# Redesigning a minibinder for Roseibium acylphosphatase

Our target is acylphosphatase from Roseibium.

Target sequence: MAEERAVHIMVMGRVQGVGYRKWLAKRASSLGLSGWARNLSDGAVEAVLSGPSATVKALLIAAREGPPNALVQEVKVIDEVPLVYGSFEVRETV

Starting minibinder: SDPLTDAFRRVRAARTPEELARWFARAVELIEQKFDSGAITRREMIQHAPQLIEDAERTGRRIAREAAQ

In silico complex, binder last:
Amino acid sequence: MAEERAVHIMVMGRVQGVGYRKWLAKRASSLGLSGWARNLSDGAVEAVLSGPSATVKALLIAAREGPPNALVQEVKVIDEVPLVYGSFEVRETV
Amino acid sequence: SDPLTDAFRRVRAARTPEELARWFARAVELIEQKFDSGAITRREMIQHAPQLIEDAERTGRRIAREAAQ
Repeated sequence: MAEERAVHIMVMGRVQGVGYRKWLAKRASSLGLSGWARNLSDGAVEAVLSGPSATVKALLIAAREGPPNALVQEVKVIDEVPLVYGSFEVRETV
Repeated sequence: SDPLTDAFRRVRAARTPEELARWFARAVELIEQKFDSGAITRREMIQHAPQLIEDAERTGRRIAREAAQ
């Protein structure tokens, strides 16, 4: 059985208005990850990525580049959190 | 041959979801090992991961198409 984990992250930089949430959700969904992504009013993207440890790690690394028009300054792992299941969701801006 | 290059090749060539998952995990491990050892830079590591994900997505679509035939 592959080891699973869930991480709560913040993505900072020019990451809103460039398709970041949609890009992240598409990648997460295609890789079978659960979780969610949303824009924050301060300009960051917040997300939870849940699933196989290797898959979460790969997406964390890729998230530092993001979609073509993004300028990612930091992908910060805030904390490990309990596993989340189900479809990957894009949530409303808060 | 370089183990990371081989792992990417095996991701692209996988014929079952289980093979794909195994070689994907191996490729991620090798990317991290090369970064940790100094064999690649952080920028190189960041460049490898999107390519690996794209390869895995393409292979996954092919496996799904073949299973539906």

Every structure and binding effect here is a computed prediction, and none is an experimental finding.

## Step 1: I46V/E57R

We begin with I46V/E57R, which scores far below the incumbent, our best design so far. The binder's I46 originally rests against target R64, while its E57 forms a salt bridge with target R27 and a hydrogen bond with S30. The variant has no reliable pose. Arginine facing arginine is a plausible problem, but this step cannot separate the two changes.

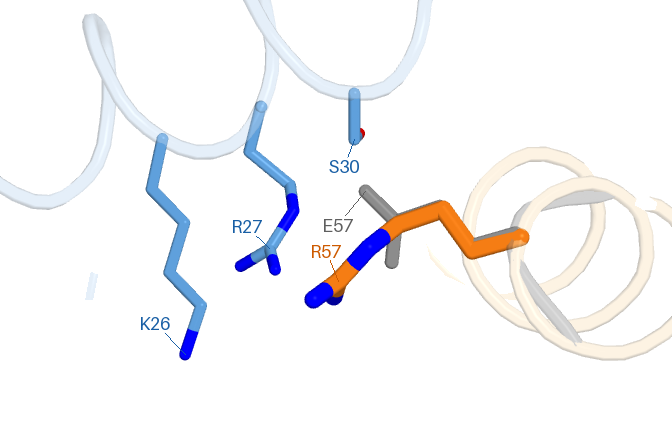
E57R, overlaid on the earlier pose, with the old side chain in gray, the new one in orange and target K26, R27 and S30 in blue. Each close-up shows one of several predicted models, with close polar atoms joined by dashes; the text follows the consensus of the predictions, so the two can differ.

## Step 2: F24S

F24S lands far below the incumbent. On the binder's second helix, F24 lays its ring against target L31, T55 and A58. Serine is small and polar, so it probably leaves this largely nonpolar patch uncovered, and no convincing complex emerges.

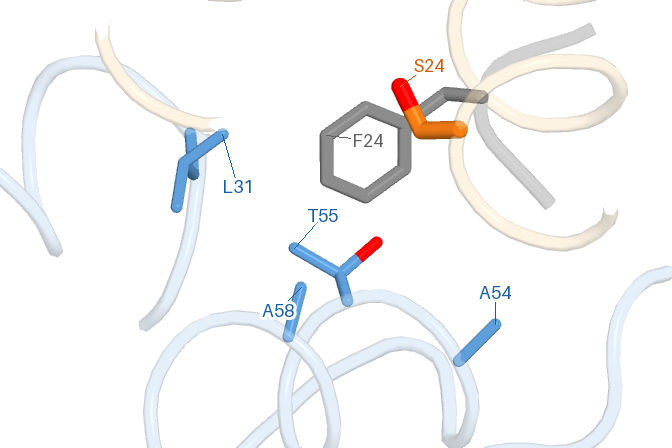
F24S beside target L31, A54, T55 and A58.

## Step 3: F24T

With F24T, the score is again far below the incumbent's. Threonine offers one more methyl group than serine, yet the binder's placement remains uncertain. The two results suggest that target L31, T55 and A58 need a large hydrophobic partner.

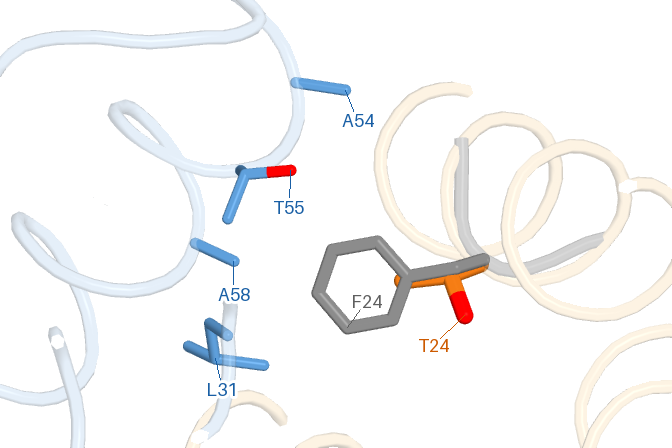
F24T on the earlier pose, with target L31, A54, T55 and A58.

## Step 4: I46K

Next is I46K, and it scores far below the incumbent. Isoleucine on the binder's third helix leans on target R64, whose side chain has a nonpolar stem beneath its charged tip. Lysine brings a positive charge of its own, and repulsion may be why the model finds no dependable pose.

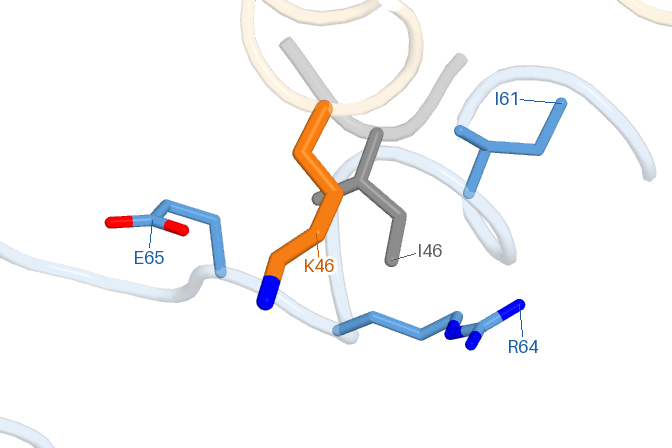
I46K near target I61, R64 and E65.

## Step 5: M45Q/I53L

The pair M45Q/I53L falls far below the incumbent. Binder M45 covers target I61, and binder I53 nestles among target R27, L31, A58 and L59. Glutamine adds polarity, while leucine keeps the size of isoleucine but branches differently. Either could spoil the fit, and without a trustworthy pose or separate tests, we cannot say which does.

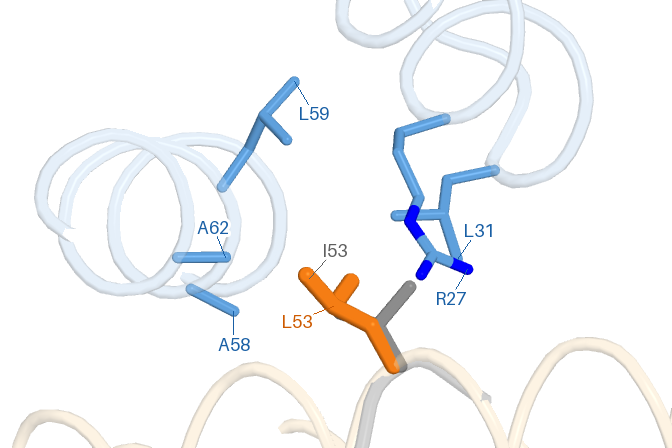
I53L among target R27, L31, A58, L59 and A62.

## Step 6: E57R

Now we take E57R alone: it scores far below the incumbent. The glutamate's links to target R27 and S30 give way to an unresolved pose, probably because a positive side chain is unwelcome beside K26 and R27. This change is enough to account for step 1, leaving the effect of I46V unknown.

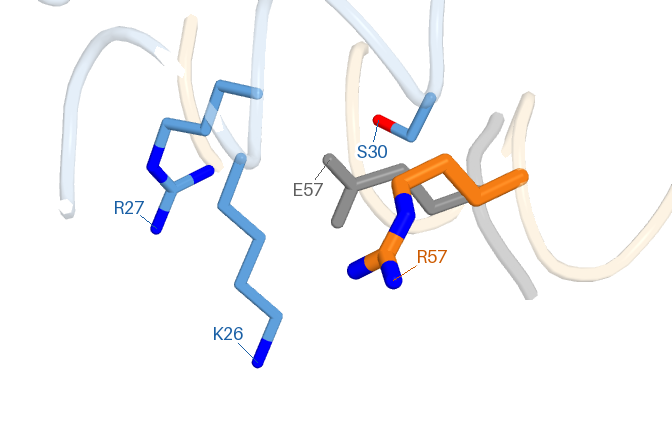
E57R facing target K26, R27 and S30.

## Step 7: E57D

E57D also comes in far below the incumbent, with no well-defined complex. Aspartate keeps the negative charge but is one carbon shorter, which may leave it unable to lie along target R27 and S30 as glutamate does. Charge alone does not seem sufficient here.

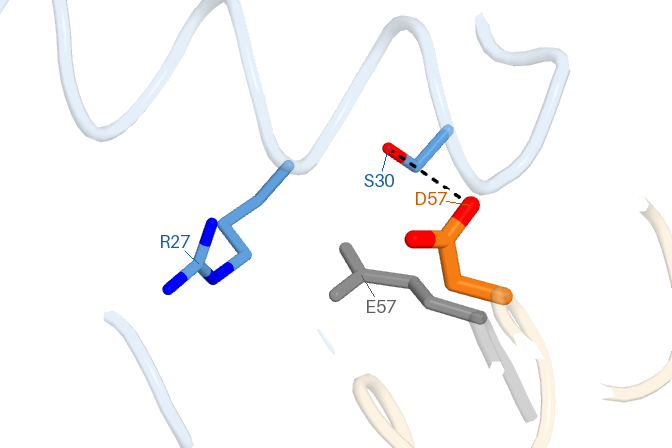
E57D next to target R27 and S30.

## Step 8: E57M

E57M scores above the incumbent and takes its place. The binder gives up a salt bridge to target R27 and a hydrogen bond to S30, but methionine lies against both residues and reaches K26 too. Why might that help? Lysine and arginine have long hydrocarbon stems, and methionine plausibly has the reach to cover them without bringing a repelling charge.

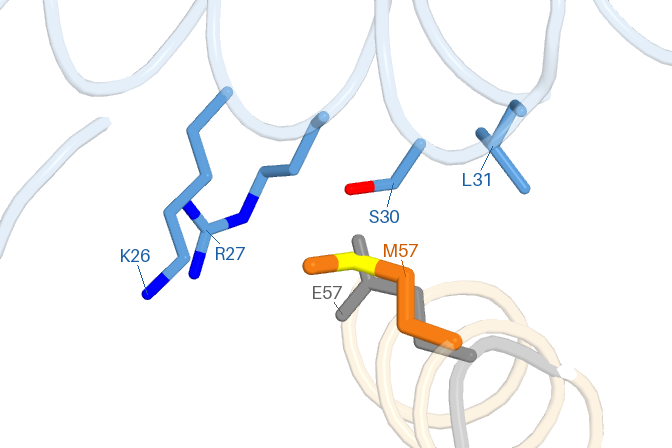
E57M with target K26, R27, S30 and L31.

## Step 9: A56G

Working now from the M57 design, we find that A56G scores below the incumbent. Binder position 56 only grazes target L31 with either residue, and M57 even picks up a contact with L31. The contacts do not explain the drop; glycine's flexibility may destabilize the third helix.

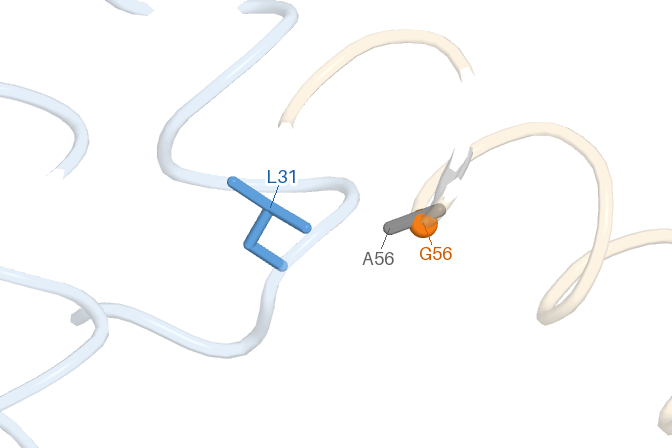
A56G near target L31.

## Step 10: M57A

M57A puts the score far below the incumbent's. Where methionine spans target K26, R27 and S30, alanine merely brushes S30. Binder I53 also loses touch with target R27, although binder I46 gains a contact with target E65. Together with aspartate, this suggests that position 57 needs length.

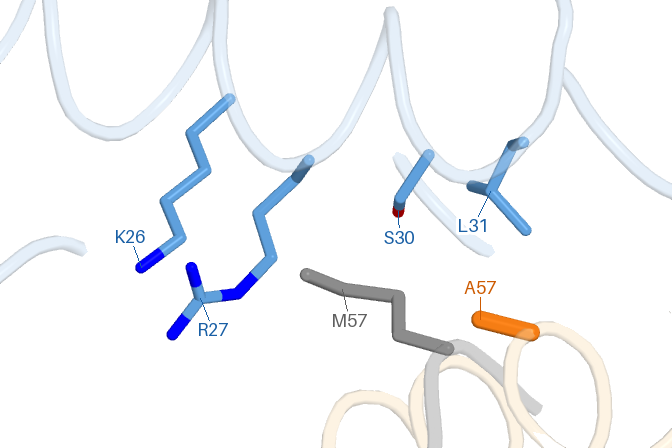
M57A opposite target K26, R27, S30 and L31.

## Step 11: V28K

Back on the second helix, V28K scores far below the incumbent. The binder's valine sits against target A54 and K57, and with lysine there is no credible pose. A long, positive side chain probably suits neither the small nonpolar alanine nor the target's own lysine.

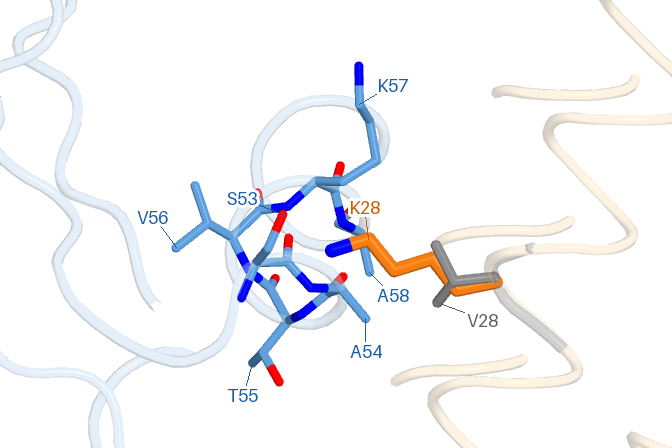
V28K on the earlier pose, with target S53, A54, T55, V56, K57 and A58.

## Step 12: V28Y

For V28Y, too, the result is far below the incumbent, and the binder cannot be placed with confidence. Tyrosine is uncharged, so size is the likelier issue. The space that valine fills beside target A54 and K57 may be too tight for a ring.

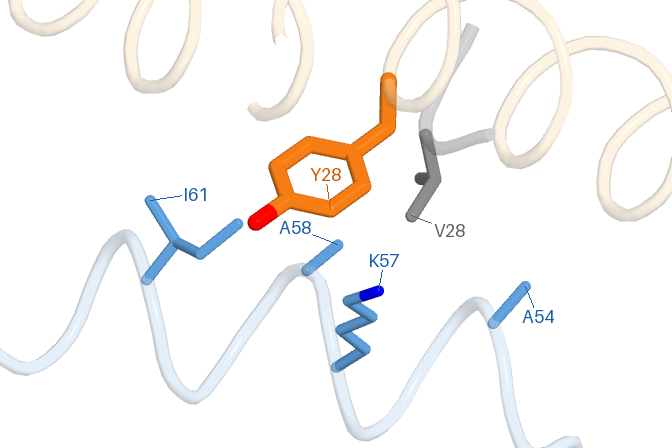
V28Y beside target A54, K57, A58 and I61.

## Step 13: E54Y

E54Y scores below the incumbent. In that design, binder E54 forms a salt bridge with target R27, whereas tyrosine makes no lasting contact with the target. Losing the charge pair is the likely cost, especially now that binder position 57 no longer supplies one.

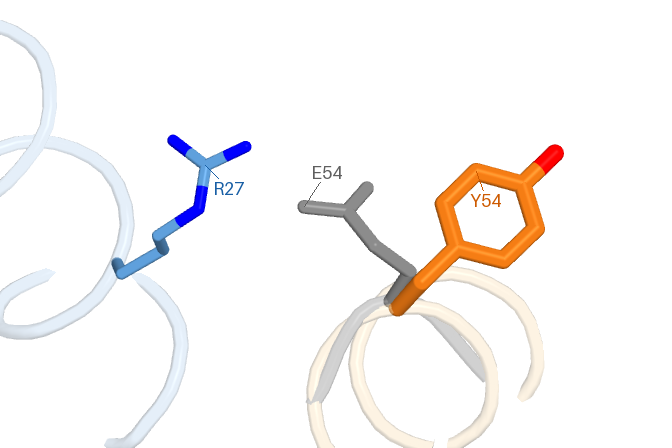
E54Y and target R27.

## Step 14: V28F/I53R

Taken together, V28F/I53R scores below the incumbent. The binder adopts a different pose: position 28 leaves target A54 and K57 to settle on K26, R27 and S30. Position 53 leaves its site among target R27, L31, A58 and L59, and the arginine instead touches S30 and hydrogen-bonds to the backbone of S29. These new contacts apparently do not make up for the old ones.

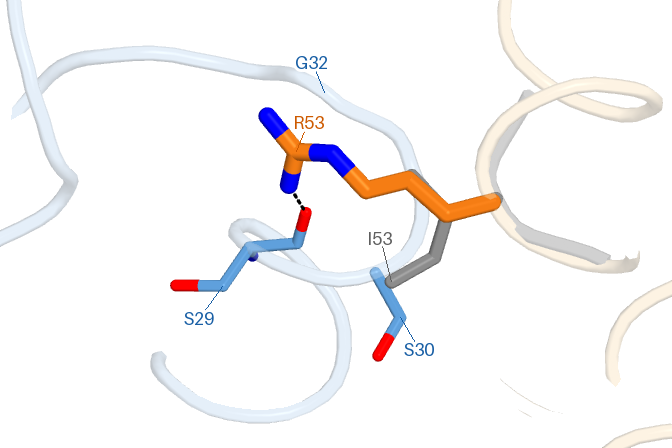
I53R with target S29, S30 and G32, the old binder overlaid on the new pose.

## Step 15: I53R

On its own, I53R scores far below the incumbent and yields no reliable pose. It would push a charge toward hydrophobic target L31, A58 and L59, right beside positive R27. Phenylalanine at binder position 28 thus seems to soften the loss in step 14, perhaps by supporting the other pose, but that does not show it fits the original one.

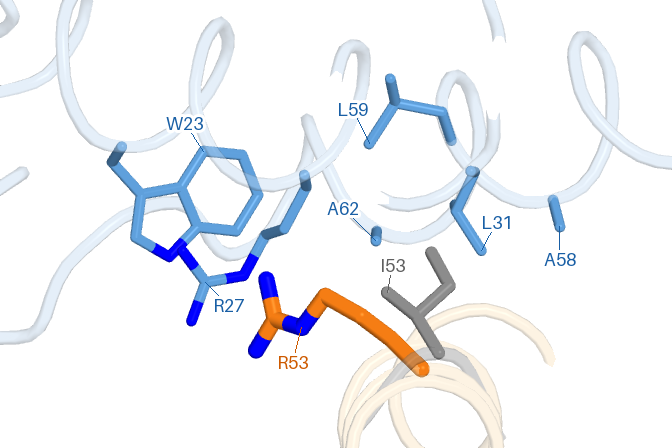
I53R on the earlier pose, with target W23, R27, L31, A58, L59 and A62.

## Step 16: P50D

P50D scores above the incumbent and is carried forward. The binder's proline rests on target A62, while aspartate only skims W23 and A62, and binder A49 loses its contact with A62. So the contacts do not account for the gain. Proline cannot donate a backbone hydrogen bond, and removing it may relieve strain in the third helix.

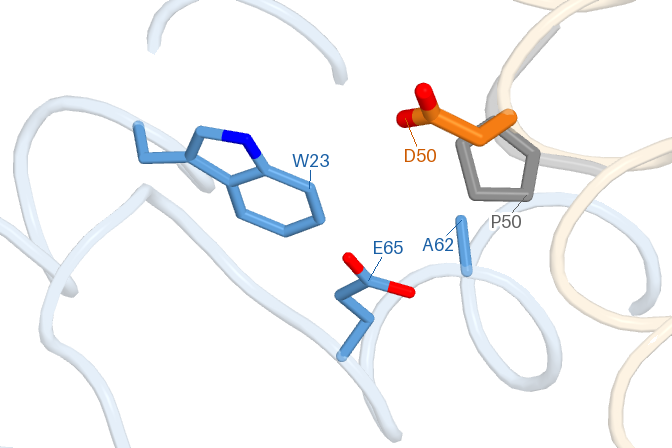
P50D near target W23, A62 and E65.

## Step 17: Q33E/D50L

Q33E/D50L comes out above the incumbent, and we keep both changes. Binder position 33 has no persistent target contact before or after. At position 50, aspartate's glancing touch becomes leucine's packing against target W23, A62 and E65, and binder F24 regains contact with target L31. A hydrophobic side chain beside tryptophan is an appealing explanation, but neither change is tested alone, so the credit stays with the pair.

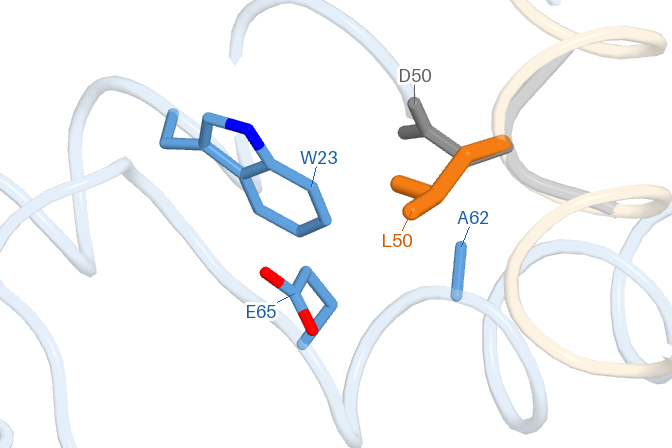
D50L with target W23, A62 and E65.

## What this target wants from a binder

The last incumbent is our best design overall. It carries Q33E/P50L/E57M relative to the start, scores far above that design and has a confidently predicted interface.

Final minibinder: SDPLTDAFRRVRAARTPEELARWFARAVELIEEKFDSGAITRREMIQHALQLIEDAMRTGRRIAREAAQ

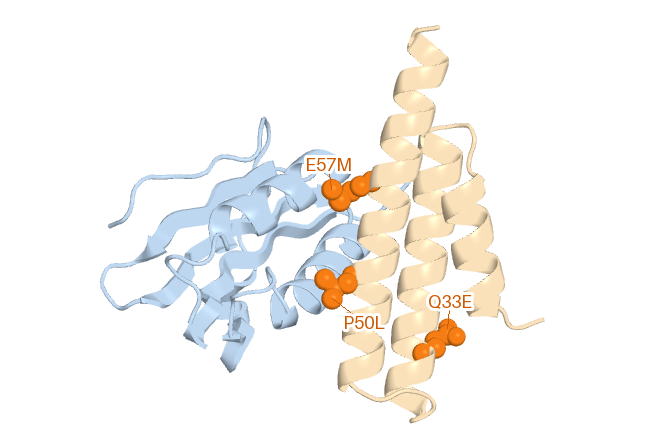
The final complex, with the target in pale blue, the binder in pale orange and side chains that differ from the start as orange spheres.

The predictions favor a hydrophobic center laid across the target's helices. Binder F24 supplies a large ring for target L31, T55 and A58, and binder I53 fills the neighboring site at L31, A58 and L59. Position 28 does best with compact valine, and position 46 prefers isoleucine to lysine beside target R64. Binder M45 and A49 cover target I61, though neither is tested alone.

At position 57, the predictions favor long, uncharged methionine across target K26, R27 and S30. At position 50, the best design replaces proline with leucine, which reaches target W23, A62 and E65.

Around this center, charges are paired: binder E54 with target R27, binder E32 with target K57, and binder R43 with target E65. Only the first is probed, and replacing it lowers the score.

For stronger predicted binding, avoid positive side chains at binder positions 28, 46, 53 and 57, all of which face a target lysine or arginine. Avoid short side chains at 24 and 57, tyrosine at 28 and glycine at 56 as well.